Tuning a minibinder against a Sel1 repeat protein from Kingella denitrificans

The target is a Sel1 repeat protein from Kingella denitrificans.

Target sequence: MSFNPQRLQLDTAFAHIDKGNYEAAAPVLRRFAEQGDIDAQYQLAFMLEHGLGVKTDLEGAVHWYAKAAEQGDDSAQFNLGLSYAQGEGVPQDYDEAAKWWKRAAKQDNKDAQAALEELAKIRAEES

Starting binder: MAESEEEAEEKNKKLRRKIRRGDQSEEFIKEKIEVLKESGDPSDPINKLLIKILIRALPRLSPDDPIYKEILEALQ

Backbone model:
């Protein structure tokens, strides 16, 4: 088994998260998120959205979901779409929500597929 | 052909990501649904949309599940 000190640091941060020690994980997750690690970006966004180990920061959550989503993370694409649909951390925008959900749906994300279906129903009722 | 050790590690990383997010998503989806039901305006189209999307995102989201049908009816 090869040893990678950077991977060990990140694995240790996720082990803290599994135990509910979000505050201990946050500085490591932020460092790796800044380095482009998709899992760190997603996890940091999630923690900022829900105030886990950090103060709630909805704009910050959108920032990190967007970074992960641009890298093709389908769960981040789904969550970013929810932020746009609700106007949480960004101005409300159904068109932006649909754009991100379409990218996630192309990756067979079932939640994004359902979101597009529900959005289409609401828009049909408004017309 | 055999996967490289690097490829196997990346595959395992993606699998752990999916498992971890599943556990976190279910709990927090349920919490967000409850917040929207308790403090949101049930007549607000954005509120209705989000609740319907989130209900369908729960594990075992089936149109035939009696528990989730009851939730959908309560949101009418």
């Amino acid at each position: 088994m090869s040893f990678n000190p950077q991977r060990l640091q990140l694995d240790t941060a996720f082990a803290h998260i599994d135990k509910g020690n979000y505050e201990a994980a946050a500085p490591v997750l932020r460092r790796f998120a800044e380095q482009g690690d998709i899992d760190a970006q997603y996890q940091l966004a999630f923690m900022l959205e829900h105030g886990l180990g950090v103060k709630t920061d909805l704009e910050g959550a959108v920032h990190w979901y967007a970074k992960a989503a641009e890298q093709g993370d389908d769960s981040a694409q789904f969550n970013l779409g929810l932020s746009y649909a609700q106007g949480e951390g960004v101005p409300q925008d159904y068109d932006e929500a649909a754009k991100w959900w379409k990218r996630a749906a192309k990756q067979d994300n079932k939640d994004a597929q359902a979101a597009l279906e529900e959005l289409a129903k609401i828009r049909a009722e408004e017309s | 052909m055999a996967e490289s050790e690097e490829e196997a590690e990346e595959k395992n990383k993606k699998l752990r990501r999916k498992i971890r997010r599943g556990d976190q998503s279910e709990e927090f989806i349920k919490e967000k649904i409850e917040v929207l039901k308790e403090s949101g305006d049930p007549s607000d189209p954005i509120n209705k949309l989000l609740i319907k999307i989130l209900i369908r995102a729960l594990p075992r989201l089936s149109p035939d599940d009696p528990i989730y049908k009851e939730i959908l009816e309560a949101l009418q």

Every structure, contact and ranking described here was computed by a model that scores predicted interfaces; nothing was measured in the laboratory.

1. The first variant, R17M + R20K, changed two neighbouring arginines on the binder's helix 1. It ranked far worse than the starting design, which stayed in place. In the start, Arg17 lay against the target's Asp39 and formed a salt bridge with it, while Arg20 packed on the target's Phe14. The model could not place the variant with any confidence, so its new contacts are unknown. Methionine has no charge to offer Asp39, which may have contributed, but the pair cannot be split into separate effects.

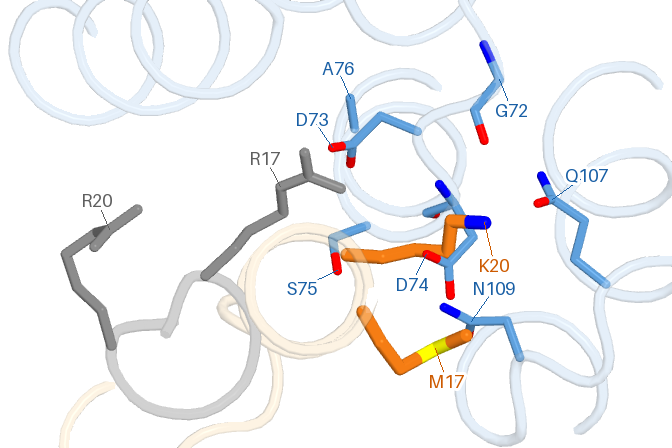
Close-up of R17M + R20K, laid onto the earlier design's pose, with old side chains gray, new ones orange and target residues blue, among them Asp73, Asp74 and Ser75. These views use one predicted model apiece and draw its polar contacts as dashes; the text counts only contacts that most of the models share.

2. The next variant was K37L + K52R, one substitution near the end of helix 1 and one on helix 2. It ranked better than the start and became the best design so far. Residue 37 had no steady contact with the target as lysine or as leucine. At position 52, the lysine had packed on the target's Glu118; the arginine kept that contact and added a salt bridge with the target's Glu125. A positive side chain suits this acidic patch, so Arg52 is a plausible source of the gain, though K37L was never tested apart from it.

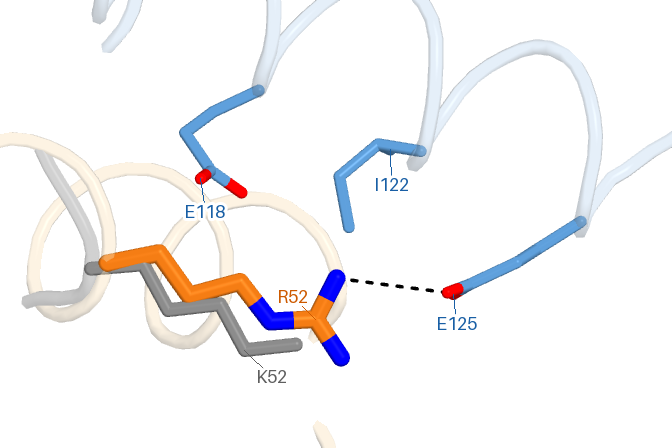
Close-up of K52R beside the target's Glu118, Ile122 and Glu125.

3. R21Y + A57E came next, built on the design carrying Leu37 and Arg52. It ranked far worse, and the best design so far was kept. Arg21, on helix 1, had formed salt bridges with the target's Asp39 and Asp73 and packed on its Tyr42. Ala57, on helix 2, had rested against the target's Asp111. Tyrosine cannot replace arginine's positive charge, and glutamate brings a negative charge towards an aspartate, so either substitution could have hurt. With no reliable pose for the variant, the model does not show which mattered more.

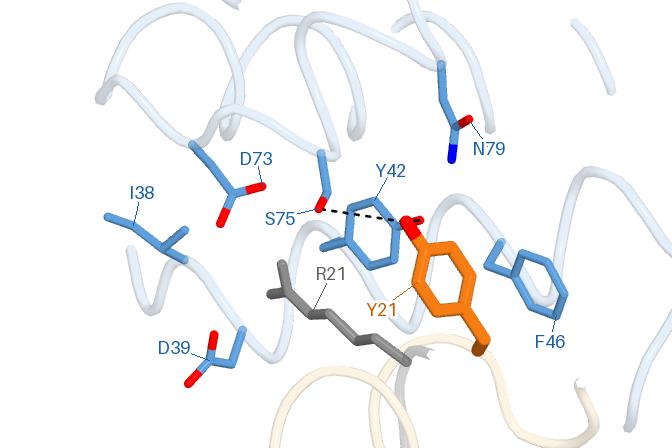
Close-up of R21Y with the target's Asp39, Tyr42 and Asp73 among the residues drawn.

4. K13R + L50M paired a substitution near the start of helix 1 with one in the middle of helix 2. This variant ranked better and became the new best design. Lys13 had formed a salt bridge with the target's Asp11 while sitting close to the like-charged Arg7 of the target. Arg13 lost that bridge and packed on Arg7 instead, still with like charges close together, which is not an obvious improvement. Leu50 had packed on the target's Gln86; Met50 kept that contact and also reached Leu82. The added nonpolar contact probably helped, but the two substitutions were only tried together.

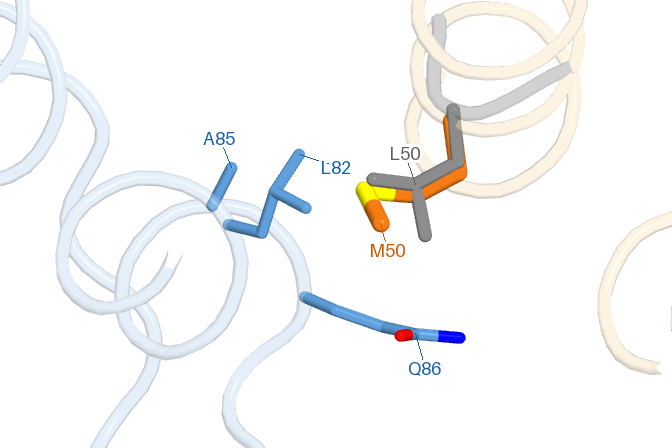
Close-up of L50M beside the target's Leu82, Ala85 and Gln86.

5. R17I + K48R returned to position 17 and added a conservative swap on helix 2. It ranked worse, so Arg13 and Met50 were carried forward without these substitutions. Ile17 still packed on the target's Asp39 and gained contact with Phe14, but the salt bridge from Arg17 was gone. Elsewhere, the binder's Lys14 formed a salt bridge with Asp39, Arg21 hydrogen-bonded to the target's Ser75, and Arg13 packed on Asp11. Lys48 had only grazed the target's Ile122, and Arg48 made no steady contact. A likely reason is that isoleucine fills space beside Asp39 without answering its charge.

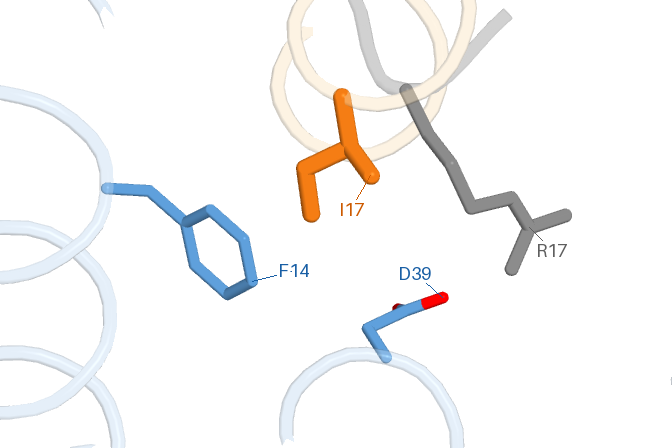
Close-up of R17I beside the target's Phe14 and Asp39.

6. In E6V + L49P, one substitution fell near the beginning of helix 1 and the other within helix 2. The variant ranked far worse and was not kept. Glu6 had no steady contact with the target, whereas Leu49 packed on the target's Tyr94, Glu118, Leu119 and Ile122. No trustworthy pose came back for the variant. Proline fits poorly inside a helix, so L49P could have disturbed the helix as well as removing a nonpolar contact. That makes it the natural suspect, but E6V was changed at the same time.

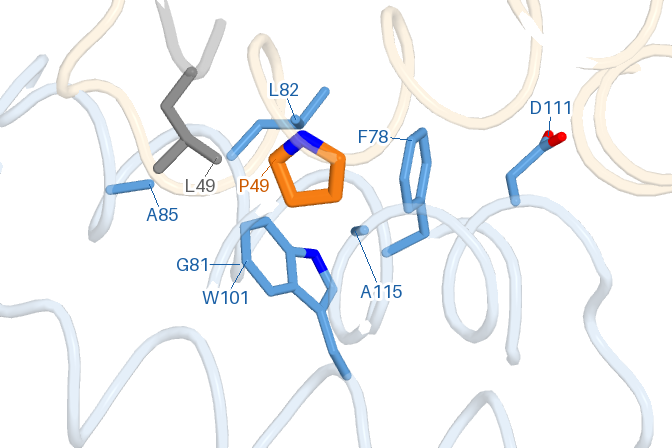
Close-up of L49P, laid onto the earlier design's pose, with the target's Phe78, Leu82 and Trp101 among the residues drawn.

7. P45N + L49R changed two positions on the same helix 2. This variant ranked worse, leaving the best design so far unchanged. Pro45 had packed on the target's Glu126, and Asn45 had no steady contact. Arg49 kept the contact with the target's Ile122 and formed a salt bridge with Glu126, but gave up Tyr94, Glu118 and Leu119. Nearby, the binder's Ile46 lost its packing on Gln86 and Gln92, while Phe28 traded Leu52 for Glu49 and Leu82. The new salt bridge apparently did not repay the loss of leucine's nonpolar packing.

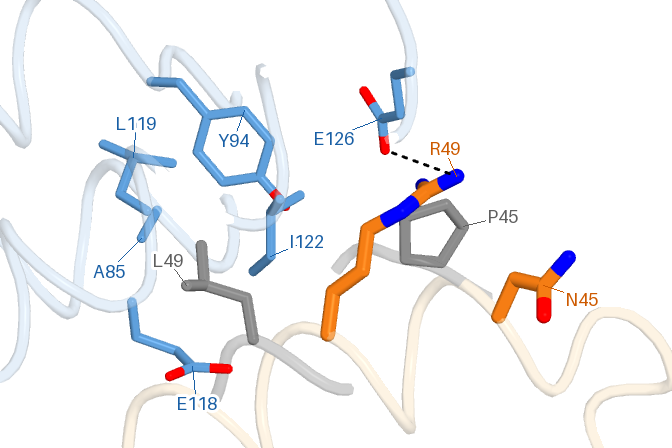
Close-up of P45N + L49R with the target's Tyr94, Leu119, Ile122 and Glu126 among the residues drawn.

8. F28V + L54V trimmed a large side chain on helix 1 and a smaller one on helix 2. It ranked worse and was set aside. Phe28 had packed on the target's Phe46, His50 and Leu52; Val28 held on to Phe46 alone. Leu54's faint contact with the target's Leu82 disappeared. The binder's Ile53 also lost Phe78 and Glu118, and Ala57 lost Asp111, while Arg60 picked up a salt bridge with Asp111. Valine is smaller than phenylalanine and has no aromatic ring, which fits the lost contacts around position 28, though L54V may have added to the drop.

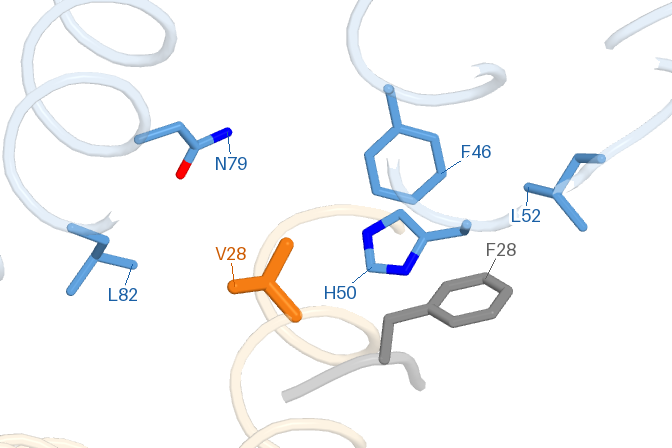
Close-up of F28V with the target's Phe46, His50 and Leu52 among the residues drawn.

9. K32G + R52H altered a basic residue on each of the two helices. The result ranked far worse, and the best design so far remained in use. Lys32 had hydrogen-bonded to the target's Gln86 and formed a salt bridge with its Glu88. Arg52 had packed on Glu118 and bridged to Glu125. Glycine offers no side chain for the first job, and histidine is a weaker base than arginine for the second. Both losses could matter, but the model reached no dependable placement that would separate them.

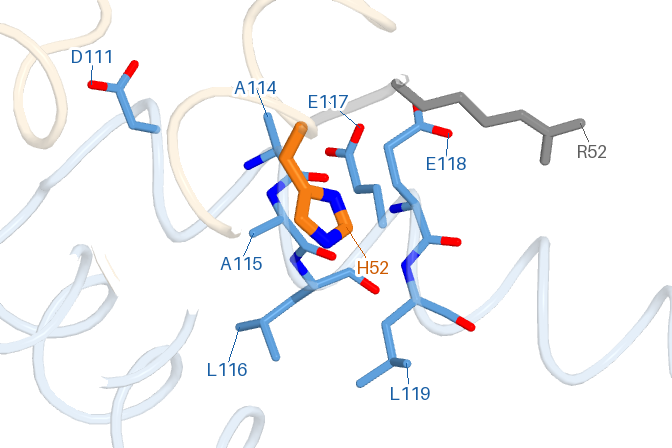
Close-up of R52H, laid onto the earlier design's pose, with the target's Glu117, Glu118 and Leu119 among the residues drawn.

10. R21F + L54Q put an aromatic ring on helix 1 and a polar side chain on helix 2. The variant ranked far worse and was dropped. Arg21's salt bridges with the target's Asp39 and Asp73, together with its packing on Tyr42, were the main contacts at stake; Leu54 only brushed Leu82. Phenylalanine might still suit Tyr42, but it is uncharged and cannot pair with the aspartates. That is a reasonable explanation for the fall, although the predicted pose was too uncertain to confirm it and L54Q may have contributed.

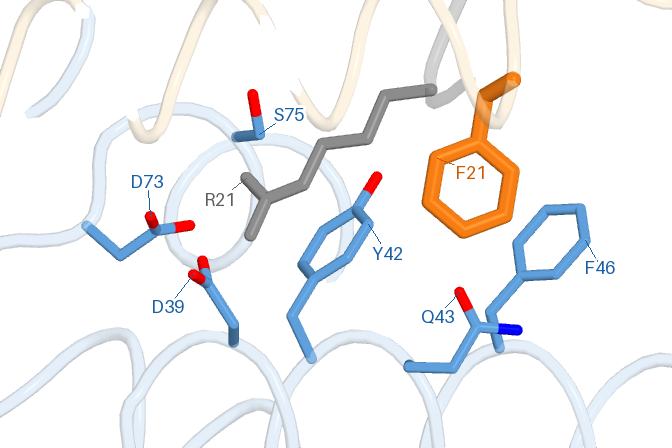
Close-up of R21F with the target's Asp39, Tyr42 and Asp73 among the residues drawn.

11. Q24K + K32E changed two contact residues on helix 1. It ranked far worse, and neither substitution was carried forward. Gln24 had packed on the target's Phe46, but Lys24 made only slight contact with Tyr42, Glu49 and Asn79. Lys32 had served Gln86 and Glu88; Glu32 merely grazed Gln86. The binder's Arg21 also lost its salt bridge with Asp39, though it gained a hydrogen bond to Ser75. Placing glutamate near the target's Glu88 reverses a favorable charge pairing, a likely part of the problem alongside the weakened contact at position 24.

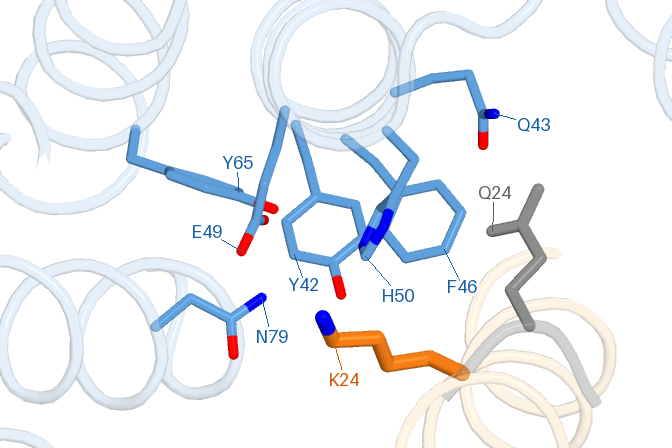
Close-up of Q24K with the target's Tyr42, Phe46 and Glu49 among the residues drawn.

12. S25L + K48F introduced two larger nonpolar side chains, one on each helix. This variant ranked worse than the best design so far. Ser25 had lightly touched the target's Tyr42; Leu25 lightly touched Asn79 and Asp111 instead. Phe48 did gain packing on the target's Ile122. In the same model, however, Pro45 lost Glu126, and Arg52 exchanged its salt bridge with Glu125 for one with Glu118, ending up close to the like-charged Lys121. The extra nonpolar contact did not make up for the rest, and the contacts do not say which substitution cost more.

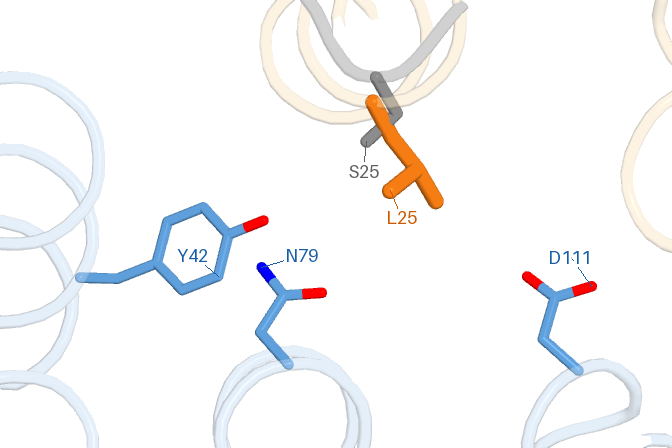
Close-up of S25L beside the target's Tyr42, Asn79 and Asp111.

13. R16H + L49I combined a helix 1 edge position with the nonpolar centre of helix 2. It ranked far worse and was rejected. Arg16 had only lightly touched the target's Asp18, whereas Leu49 packed on Tyr94, Glu118, Leu119 and Ile122. Isoleucine is as nonpolar as leucine but differently branched, so its fit may have suffered. The size of the drop remains unexplained: the model had no firm pose for the variant, and R16H also weakened a basic residue near an aspartate.

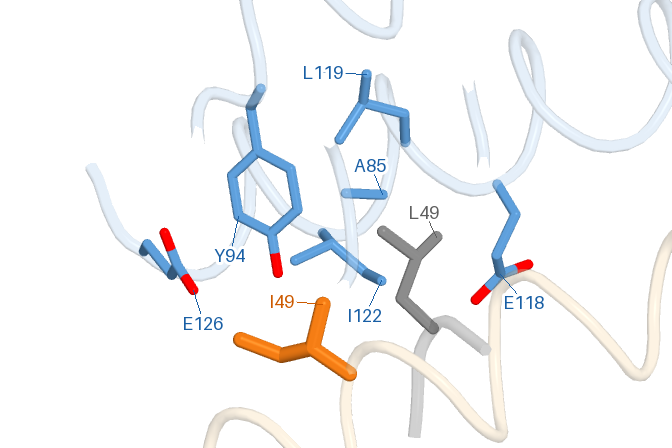
Close-up of L49I with the target's Tyr94, Leu119 and Ile122 among the residues drawn.

14. R17E + K32M replaced two basic residues on helix 1. It ranked far worse, so both originals stayed. Arg17 had paired with the target's Asp39, and Lys32 with Glu88 as well as Gln86. Glutamate at 17 would set negative against negative, while methionine at 32 has no charge for Glu88. Both changes run against the acidic character of these spots, which probably explains much of the loss, even though the model could not settle on where the variant would sit.

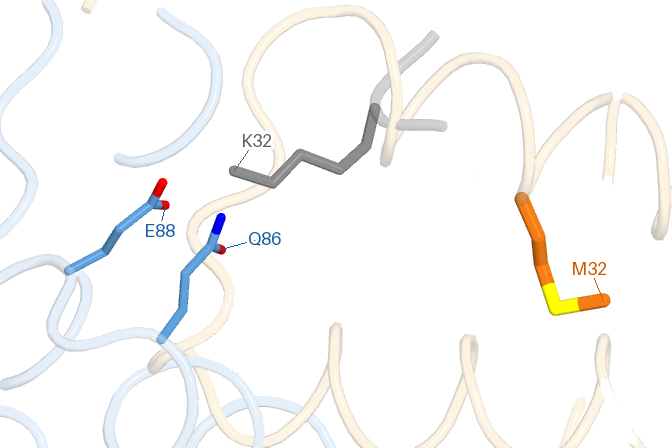
Close-up of K32M, laid onto the earlier design's pose, beside the target's Gln86 and Glu88.

15. E27K + E70K swapped acidic residues for basic ones on helix 1 and helix 3. The variant ranked better and became the new best design. Neither position had a steady contact with the target before or after the change, so the contacts do not explain the gain. Both substitutions make the binder more positive, which may suit a target rich in acidic residues, but that is only a tentative reading.

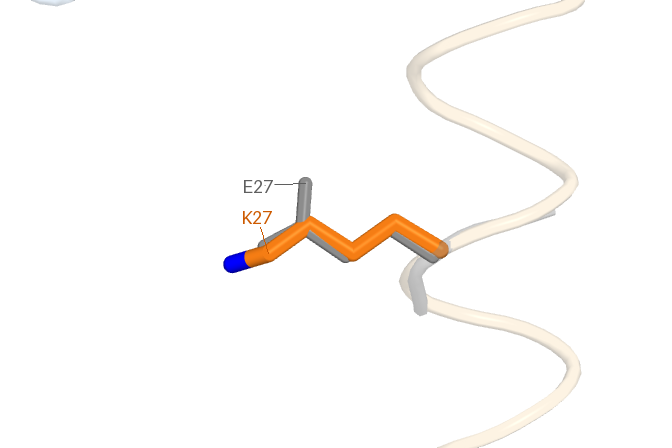
Close-up of E27K, with no target residue near enough to be drawn.

16. R17Y + L49M was built on the design with Lys27 and Lys70. It ranked worse, and that design was retained. Arg17 now packed on the target's Asp39 without a modelled salt bridge. Tyr17 kept this contact, added packing on Phe14 and hydrogen-bonded to Asp11. Met49 touched the same target residues as Leu49. Yet Arg52 lost its salt bridge with Glu125, and Pro45 moved from Glu126 to Ile122. Losing arginine's positive charge at position 17 may have outweighed the new contacts, but the local picture alone does not settle the matter.

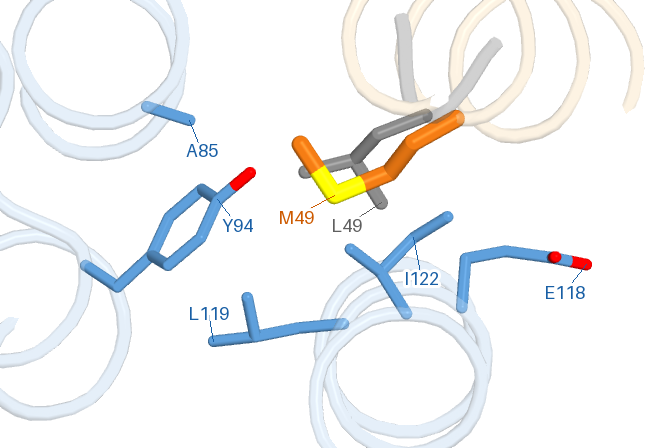
Close-up of L49M with the target's Tyr94, Glu118, Leu119 and Ile122 among the residues drawn.

The best design overall was the one from trial 15, which combined K13R, E27K, K37L, L50M, K52R and E70K. It ranked far better than the start, and its predicted interface was confident.

Final binder: MAESEEEAEEKNRKLRRKIRRGDQSEKFIKEKIEVLLESGDPSDPINKLMIRILIRALPRLSPDDPIYKKILEALQ

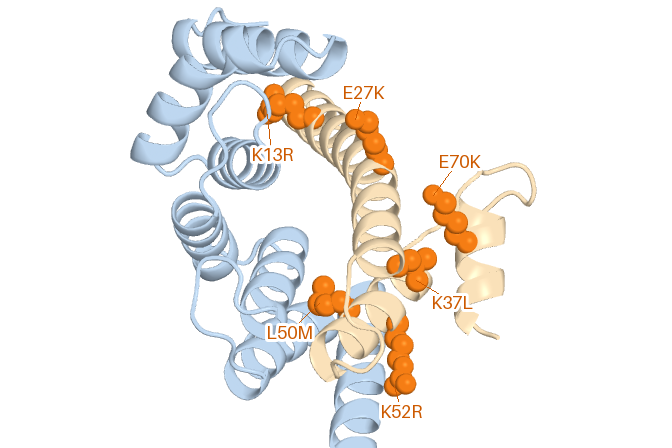
The whole final complex, with the target pale blue, the binder pale orange and the side chains that differ from the start shown as orange spheres.

What this target wants from a binder, according to these predictions, is a basic face on helix 1 and a largely nonpolar face on helix 2, edged with positive charge. On helix 1, positions 17, 21 and 32 favored their original basic side chains, which sit near the target's Asp39, Asp73 and Glu88. Uncharged or acidic replacements there always ranked worse, though always alongside another substitution. Phe28 appears to need its size and aromatic ring for the pocket of contacts around Phe46, His50 and Leu52.

On helix 2, leucine is the safest choice at 49: proline, arginine, isoleucine and methionine all appeared in variants that lost ground, even when methionine kept the same contacts. Methionine looks suitable at 50, where it reaches Leu82 and Gln86, and arginine at 52, where it can meet Glu118 and Glu125. Ile53 also packs on several target residues, but was never substituted.

The predictions advise against removing positive charge beside the target's acidic residues, adding negative charge there, shrinking Phe28 or placing proline within helix 2. They also suggest that added basic residues away from the contacts can help, as with Lys27 and Lys70, though the reason is uncertain. Since every variant changed two positions at once, these are leads for single-substitution tests, not settled rules.